Minibinder variants against a bacterial DUF924 domain-containing protein

The binder covered a mostly helical surface of the DUF924 domain-containing protein, where nonpolar side chains lay among arginines and glutamates.

Target sequence: MSLSPPDVLGFWFGDDATVFRPRWFQRDDAFDEAIRARFGAAVDPAREGALDGWAETPEGGLALMILLDQFPRNLFRSTPRAFASDAHARATARQVVLERRHDLALHPVQRSFLYLPFEHSEAMTDQELSVALFEGLRDHAPSRQPGGVIDYAWRHRAVIRRFGRFPHRNAALGRADTAAEAAYLAQPGAGF

Starting minibinder, 94 residues: LKEILESADFKIKLYKVSRDYAKENYGLDLLGAIFDTSGEDPVIIVALNKDGEPMFLHIGSELVIKAASQGGTKEALEEMLKKAFEEHEEEEAQ

In silico complex, binder last:
């Protein structure tokens, strides 16, 4: 495997790692196929720990997190496999953020991807940690706007506080909706 | 209380004062803060203790309102943090 952190970061952030890119959070089949063609073979090895050495540096940890937390969501939409690396992503995030503070070496746009594994957790304690970390981005004006990354962190926490889980994952995970979850899912904007 | 915690300037100042206070007085690295007007404790300061675990310092609305009523100055916020840390230490001693 000749894959390196710059390969992942160059693909994900392009020429300017300080710029939010809406395609990160939109369904885009061409973008998904580009991920599959270039990085698809690395997803399972990353989940299994083969790339954990990348976490020794801020840039390597960021690239690893994209492989663990983002790429499976692009490649395995609507299936449980989309979430299969989440536990490893959270363990890596604890290491690179809490133990090593690698997040402090990165731009706020980049830092947000190190925090997403906590935001993606169905554990309330992780949600509180997520909001605390994202609130540390308030000096970055785009992050603190409505619809910015801080707003989305609070939205995720509110859902876990209300339901104890993400109802929008129920179909992918074979989980039956409760009546309250079904009502929530029928609203505009449910599922972020 | 809600108006106080909706102020971006107040949040930024509280965060920075908390970061400096926690580092200078307790050797703690601040991870962030939670501002939640819907809970009993509208401010939660999250720091990393020496064992590498998150520590959650809860600050009740009475303390926050008092600091804001004193102008939200660095000194008022430090007094708020002093009391919050003392309460936290007392709770751990129990």
């Amino acid at each position: 495997m000749s894959l390196s952190p710059p390969d992942v970061l160059g693909f994900w952030f392009g020429d300017d790692a300080t710029v939010f890119r809406p395609r990160w959070f939109q369904r885009d089949d061409a973008f998904d196929e580009a991920i599959r063609a270039r990085f698809g073979a690395a997803v399972d090895p990353a989940r299994e720990g083969a790339l954990d050495g990348w976490a020794e540096t801020p840039e390597g940890g960021l690239a690893l997190m994209i492989l663990l937390d983002q790429f499976p969501r692009n490649l395995f939409r609507s299936t449980p496999r989309a979430f299969a690396s989440d536990a490893h992503a959270r363990a890596t995030a604890r290491q690179v953020v809490l133990e090593r503070r690698h997040d402090l070496a990165l731009h706020p746009v980049q830092r947000s991807f190190l925090y997403l594994p906590f935001e993606h957790s169905e554990a309330m304690t992780d949600q509180e940690l997520s909001v605390a970390l994202f609130e540390g981005l308030r000096d970055h004006a785009p992050s603190r706007q409505p619809g910015g990354v801080i707003d989305y962190a609070w939205r995720h926490r509110a859902v876990i506080r209300r339901f104890g889980r993400f109802p929008h994952r129920n179909a992918a995970l074979g989980r039956a909706d409760t009546a309250a979850e079904a009502a929530y899912l029928a609203q505009p904007g449910a599922g972020f | 209380l809600k108006e106080i915690l909706e102020s971006a300037d107040f949040k930024i100042k509280l965060y920075k004062v908390s970061r400096d206070y926690a580092k200078e007085n307790y050797g703690l690295d601040l991870l962030g803060a939670i501002f939640d007007t819907s809970g009993e404790d509208p401010v939660i300061i999250v720091a990393l203790n020496k064992d590498g675990e998150p520590m959650f310092l809860h600050i009740g609305s009475e303390l926050v309102i008092k600091a804001a009523s004193q102008g939200g100055t660095k000194e008022a916020l430090e007094e708020m943090l002093k009391k919050a840390f003392e309460e936290h230490e007392e709770e751990e001693a129990q």

All structures and binding effects here, however plausible, were computed rather than measured. Residues cited with numbers of 94 or above belong to the target, and the rest to the binder. Each candidate was compared with the parent sequence, the best design up to that point.

1. L30→D + A33→R changed two first-strand residues: L30 grazed target R101, and A33 grazed A132 and E135. The pair probably left the binder binding less tightly. No reliable pose emerged, so the cause stayed open.

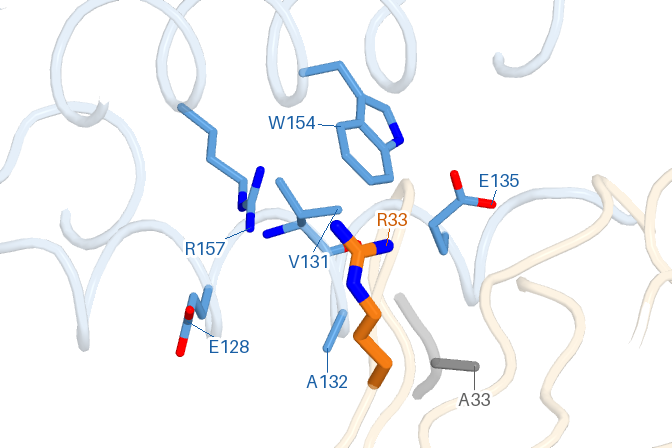
A33→R overlaid on the parent pose near target A132, E135 and W154, with the old side chain gray, the new one orange and target residues blue. Here and below, any dashes link polar atoms that lie close in one sampled model; the text follows the consensus of the predictions, so the two can differ.

2. L30→A + F35→R replaced light contacts with target R101 and W154. Benchmarked against the parent sequence, this candidate ranked lower for predicted binding. Its placement was uncertain, though losing two large nonpolar side chains may have unsettled the strand.

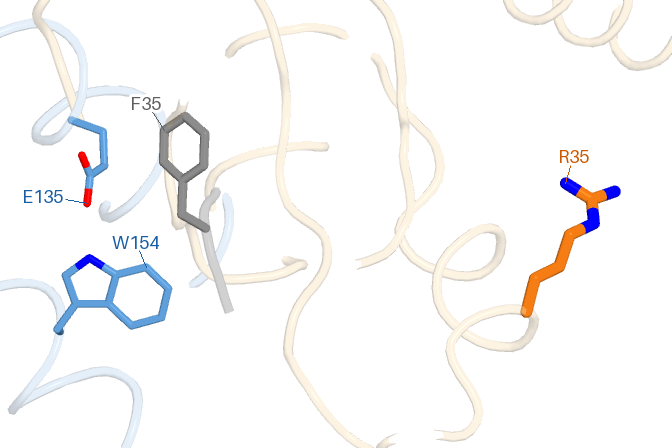
F35→R overlaid on the parent pose, with target E135 and W154.

3. L31→F + D36→G + E53→K altered L31, which rested on target L98; D36, which met W154 and paired with R157 and R161; and E53, which paired with R94. Predicted binding verdict: worsened. No dependable complex resulted, but removing acids that faced arginines plausibly cost attraction.

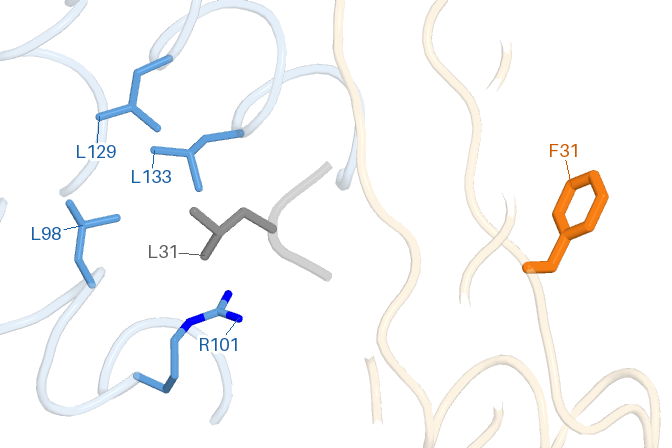
L31→F superimposed on the parent pose, with target L98, R101, L129 and L133.

4. G32→S + A33→L + D36→Q enlarged two small residues that brushed target A132 and neutralized the partner of R157 and R161. Put simply, the binder was predicted to stick less tightly. Its pose was unresolved; crowding or lost salt bridges could have contributed.

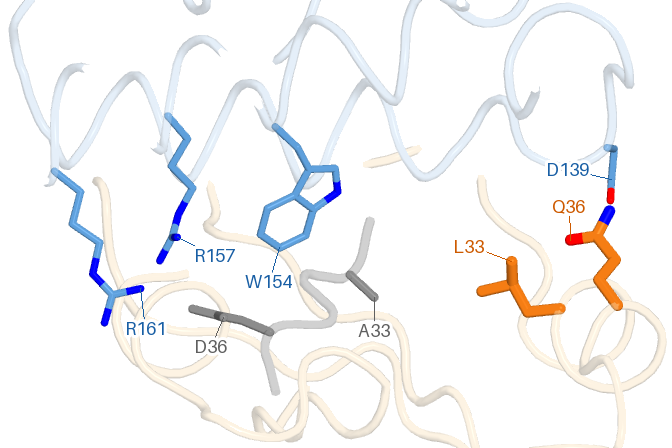
D36→Q and A33→L overlaid on the parent pose, with target W154, R157 and R161.

5. L31→Q + G32→I + A33→L made the residue on target L98 polar and added bulk beside A132. These mutations probably loosened binding. The binder could not be placed reliably, perhaps because the strand no longer fitted against the target helix.

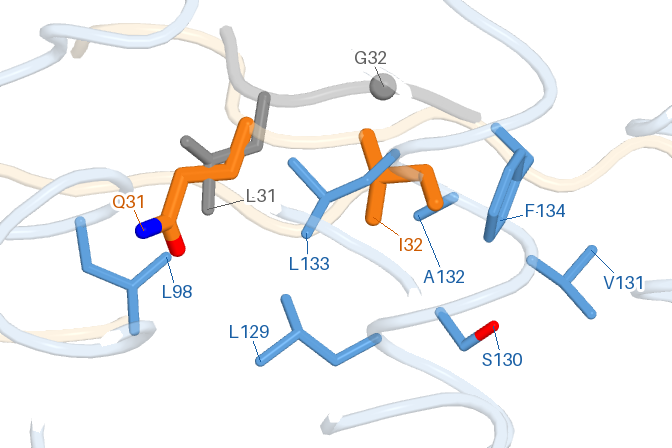
L31→Q and G32→I set onto the parent pose, with target L98, A132 and L133.

6. A8→N + S38→Q changed a second-helix residue with no steady contact and a loop residue that grazed target R161. Against the parent sequence, the candidate ranked far higher for predicted binding and replaced it. N8 hydrogen-bonded to target R138 and lay against R144, while Q38 held no lasting contact. Binder I12 now met R138 and D139, and K16 formed a salt bridge with D139. The new amide may have anchored the helix, although neither mutation was tested alone.

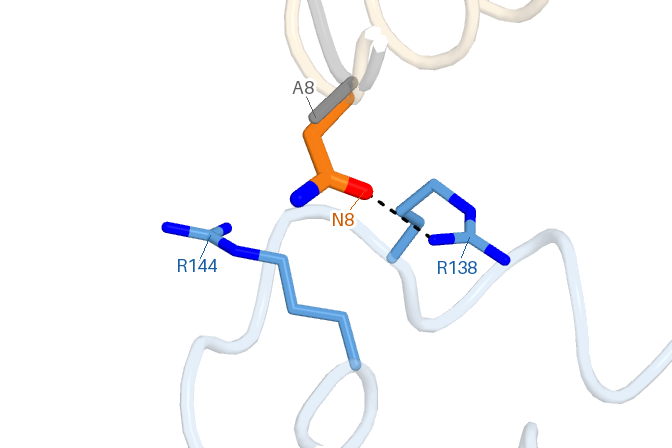
A8→N with target R138 and R144.

7. K11→W + L31→Y replaced a lysine lying against the like-charged target R138 and a leucine touching L98 and R101. Computed binding verdict: worsened. W11 met E135 and R138, and Y31 touched L98 and L129 and hydrogen-bonded to the L98 backbone. Despite further gains elsewhere, binder I12 lost R138 and D139, and K16 lost its salt bridge, suggesting that the helix had shifted unfavorably.

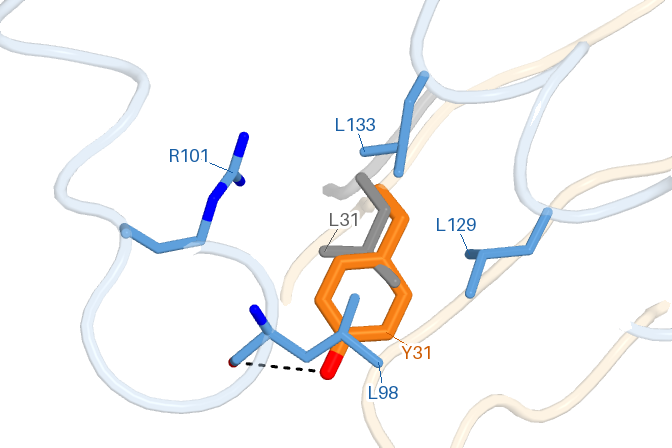
L31→Y with target L98, R101, L129 and L133.

8. N8→W + K11→F put aromatic rings at two positions contacting target R138, with N8 also touching R144. In short, the binder was expected to stick far less tightly. W8 leaned on R138 without the hydrogen bond, F11 found no steady partner, and binder I12 and Y15 lost contacts. The rings apparently suited this charged patch poorly, even with a like-charge pairing removed.

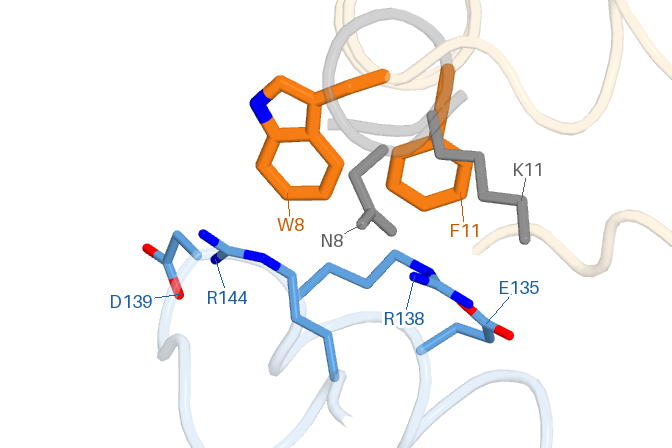
N8→W and K11→F with target E135, R138, D139 and R144.

9. I12→Y + A33→G enlarged the residue on target R138 and D139 and removed a methyl group skimming V131, A132 and E135. This probably left binding far weaker. With no trustworthy pose, a crowded helix and a more flexible strand both remained possible causes.

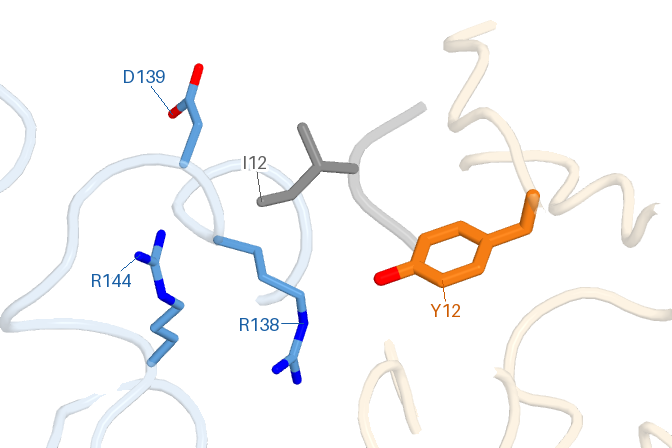
I12→Y overlaid on the parent pose, with target R138, D139 and R144.

10. G32→A + A33→V + F35→I changed two residues lightly touching target A132 and one resting on E135. Compared with the parent sequence, the candidate ranked far lower for modelled binding. No clear arrangement emerged; as in candidates 4 and 5, space near A132 may have been too limited.

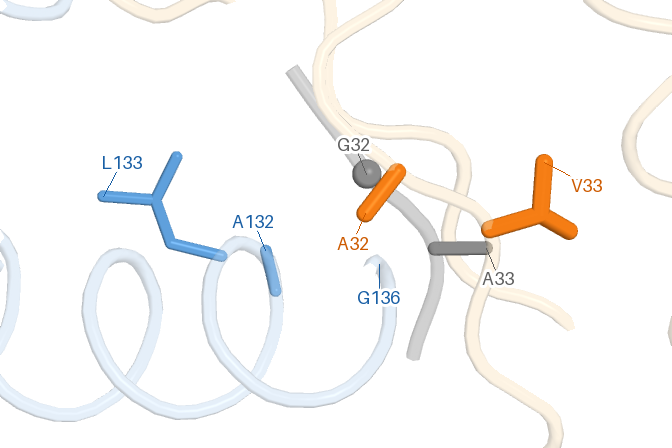
G32→A and A33→V with target A132, L133 and G136.

11. L48→I + P54→G altered second- and third-strand residues that sat against target L98 and L129, respectively. Predicted binding verdict: greatly worsened. The complex was too uncertain for its contacts to explain why.

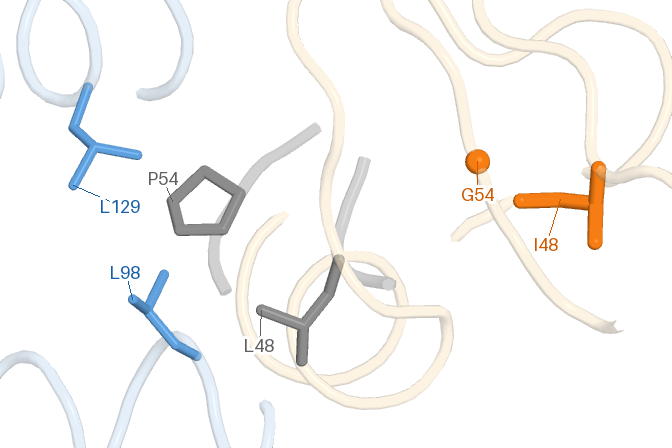
P54→G and L48→I superimposed on the parent pose, with target L98 and L129.

12. Y15→Q + F35→V + Q38→S replaced aromatics on target G136 and E135 and restored serine at a loop position without steady contact. Put simply, the binder was predicted to stick more tightly, and it became the parent sequence. Q15 hydrogen-bonded to the E135 backbone, V35 grazed W154 and S38 grazed R161, while the K16 salt bridge disappeared. Reduced bulk or the new hydrogen bond may have helped, but the effects could not be separated.

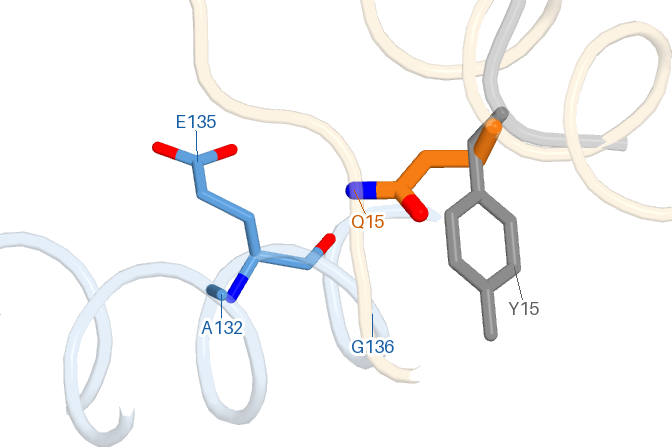
Y15→Q with target A132, E135 and G136.

13. G32→V + F56→L added a branched side chain beside target A132 and removed the ring lying on E128. The pair probably left the binder holding far less tightly. No pose was convincing. Crowding at position 32 again fitted the result, though the missing ring could also have mattered.

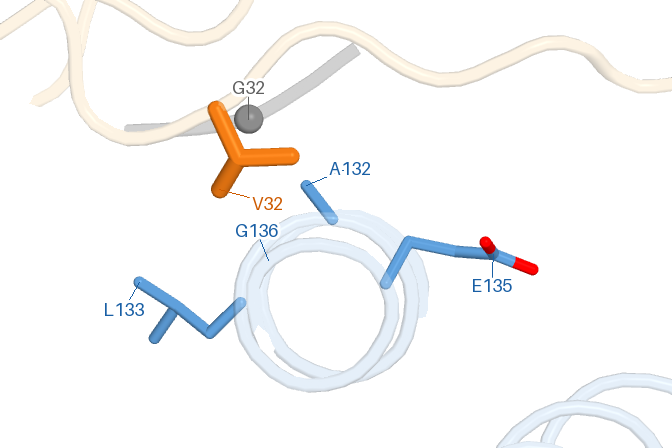
G32→V with target A132, L133, E135 and G136.

14. D36→S + V46→R replaced the acid engaging target W154, R157 and R161 and a valine on A132. Benchmarked against the parent sequence, the candidate ranked far lower for predicted binding. R46 kept the A132 contact and formed a salt bridge with E128, but S36 had no steady partner. The new ion pair seemingly could not repay the loss of the aspartate's interactions.

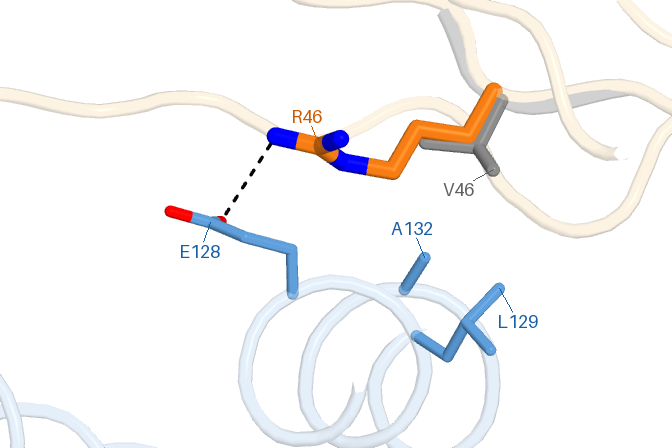
V46→R with target E128, L129 and A132.

15. I34→A + P54→E trimmed the residue on target V131, A132 and W154 and replaced the proline on L129. Computed binding verdict: improved, making this the parent sequence. A34 retained V131 and W154, and E54 formed a salt bridge with R94. Binder I45 met E128, H58 hydrogen-bonded to it, and N49 bonded to the L98 backbone, while the I12–D139, Q15–E135 and V46–A132 contacts lapsed. Together, the mutations may have let the sheet settle toward R94 and E128.

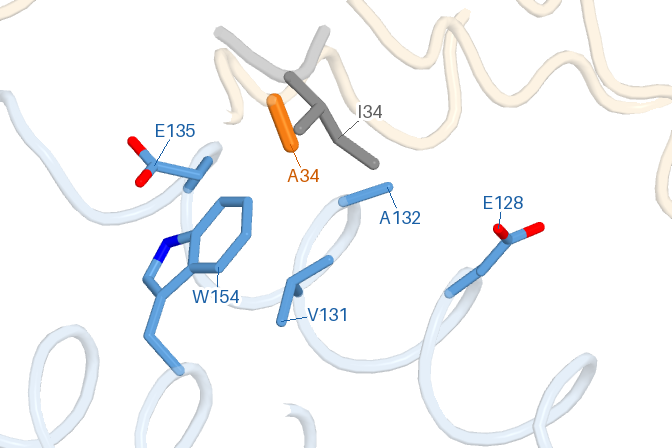
I34→A with target V131, A132 and W154.

16. K11→D + L30→D placed acids where K11 lay against target R138 and L30 made a backbone hydrogen bond with R101. In plain terms, the binder was predicted to stick far less tightly. No reliable pose explained why these seemingly complementary charges fared poorly, though L30→D had also appeared in candidate 1.

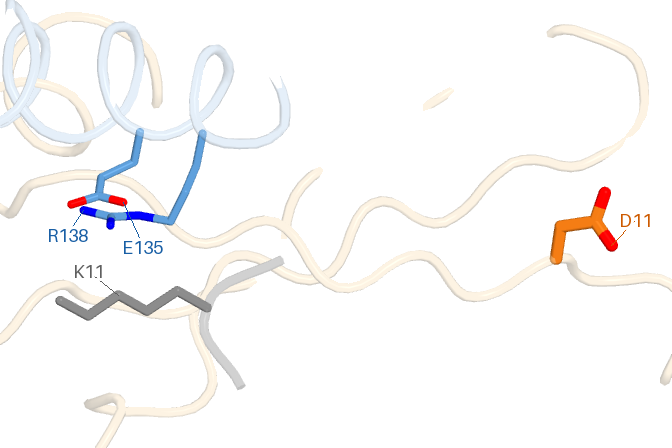
K11→D overlaid on the parent pose, with target E135 and R138.

Candidate 15 was the best overall, carrying A8→N + Y15→Q + I34→A + F35→V + P54→E. It ranked far above the start for predicted binding, with a confidently modelled interface.

Final sequence: LKEILESNDFKIKLQKVSRDYAKENYGLDLLGAAVDTSGEDPVIIVALNKDGEEMFLHIGSELVIKAASQGGTKEALEEMLKKAFEEHEEEEAQ

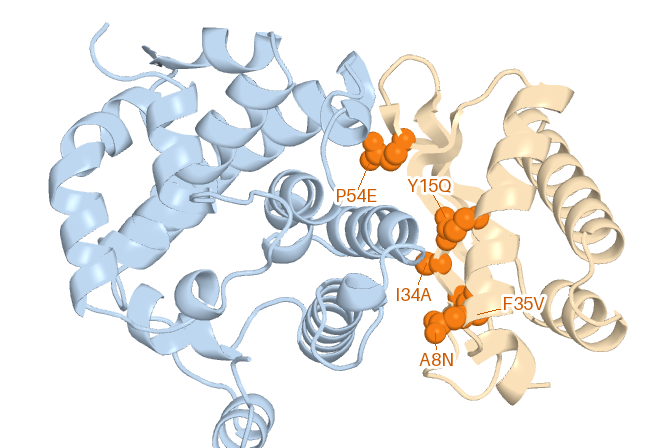
The whole final complex, with the target pale blue, the binder pale orange and side chains differing from the start as orange spheres.

The predictions favored a binder with nonpolar contacts flanked by acids: L31 on target L98, R101 and L133, a small A34 on V131 and W154, and F56 on E128 and L129, with D36 pairing with R157 and R161 and E54 with R94. Polar N8, N49 and H58 supplied hydrogen bonds to target R138, the L98 backbone and E128, while I12 and I45 added packing against R138 and E128.

They disfavored candidates that enlarged G32, replaced L30, L31, A33 or D36, or put aromatic rings at binder positions 8, 11 or 12. Because mutations always came in groups, these were patterns rather than isolated effects. Overall, the predictions favored keeping side chains small along the first strand near target A132 and preserving the aspartate's salt bridges, whereas simply adding an acid near an arginine was not enough.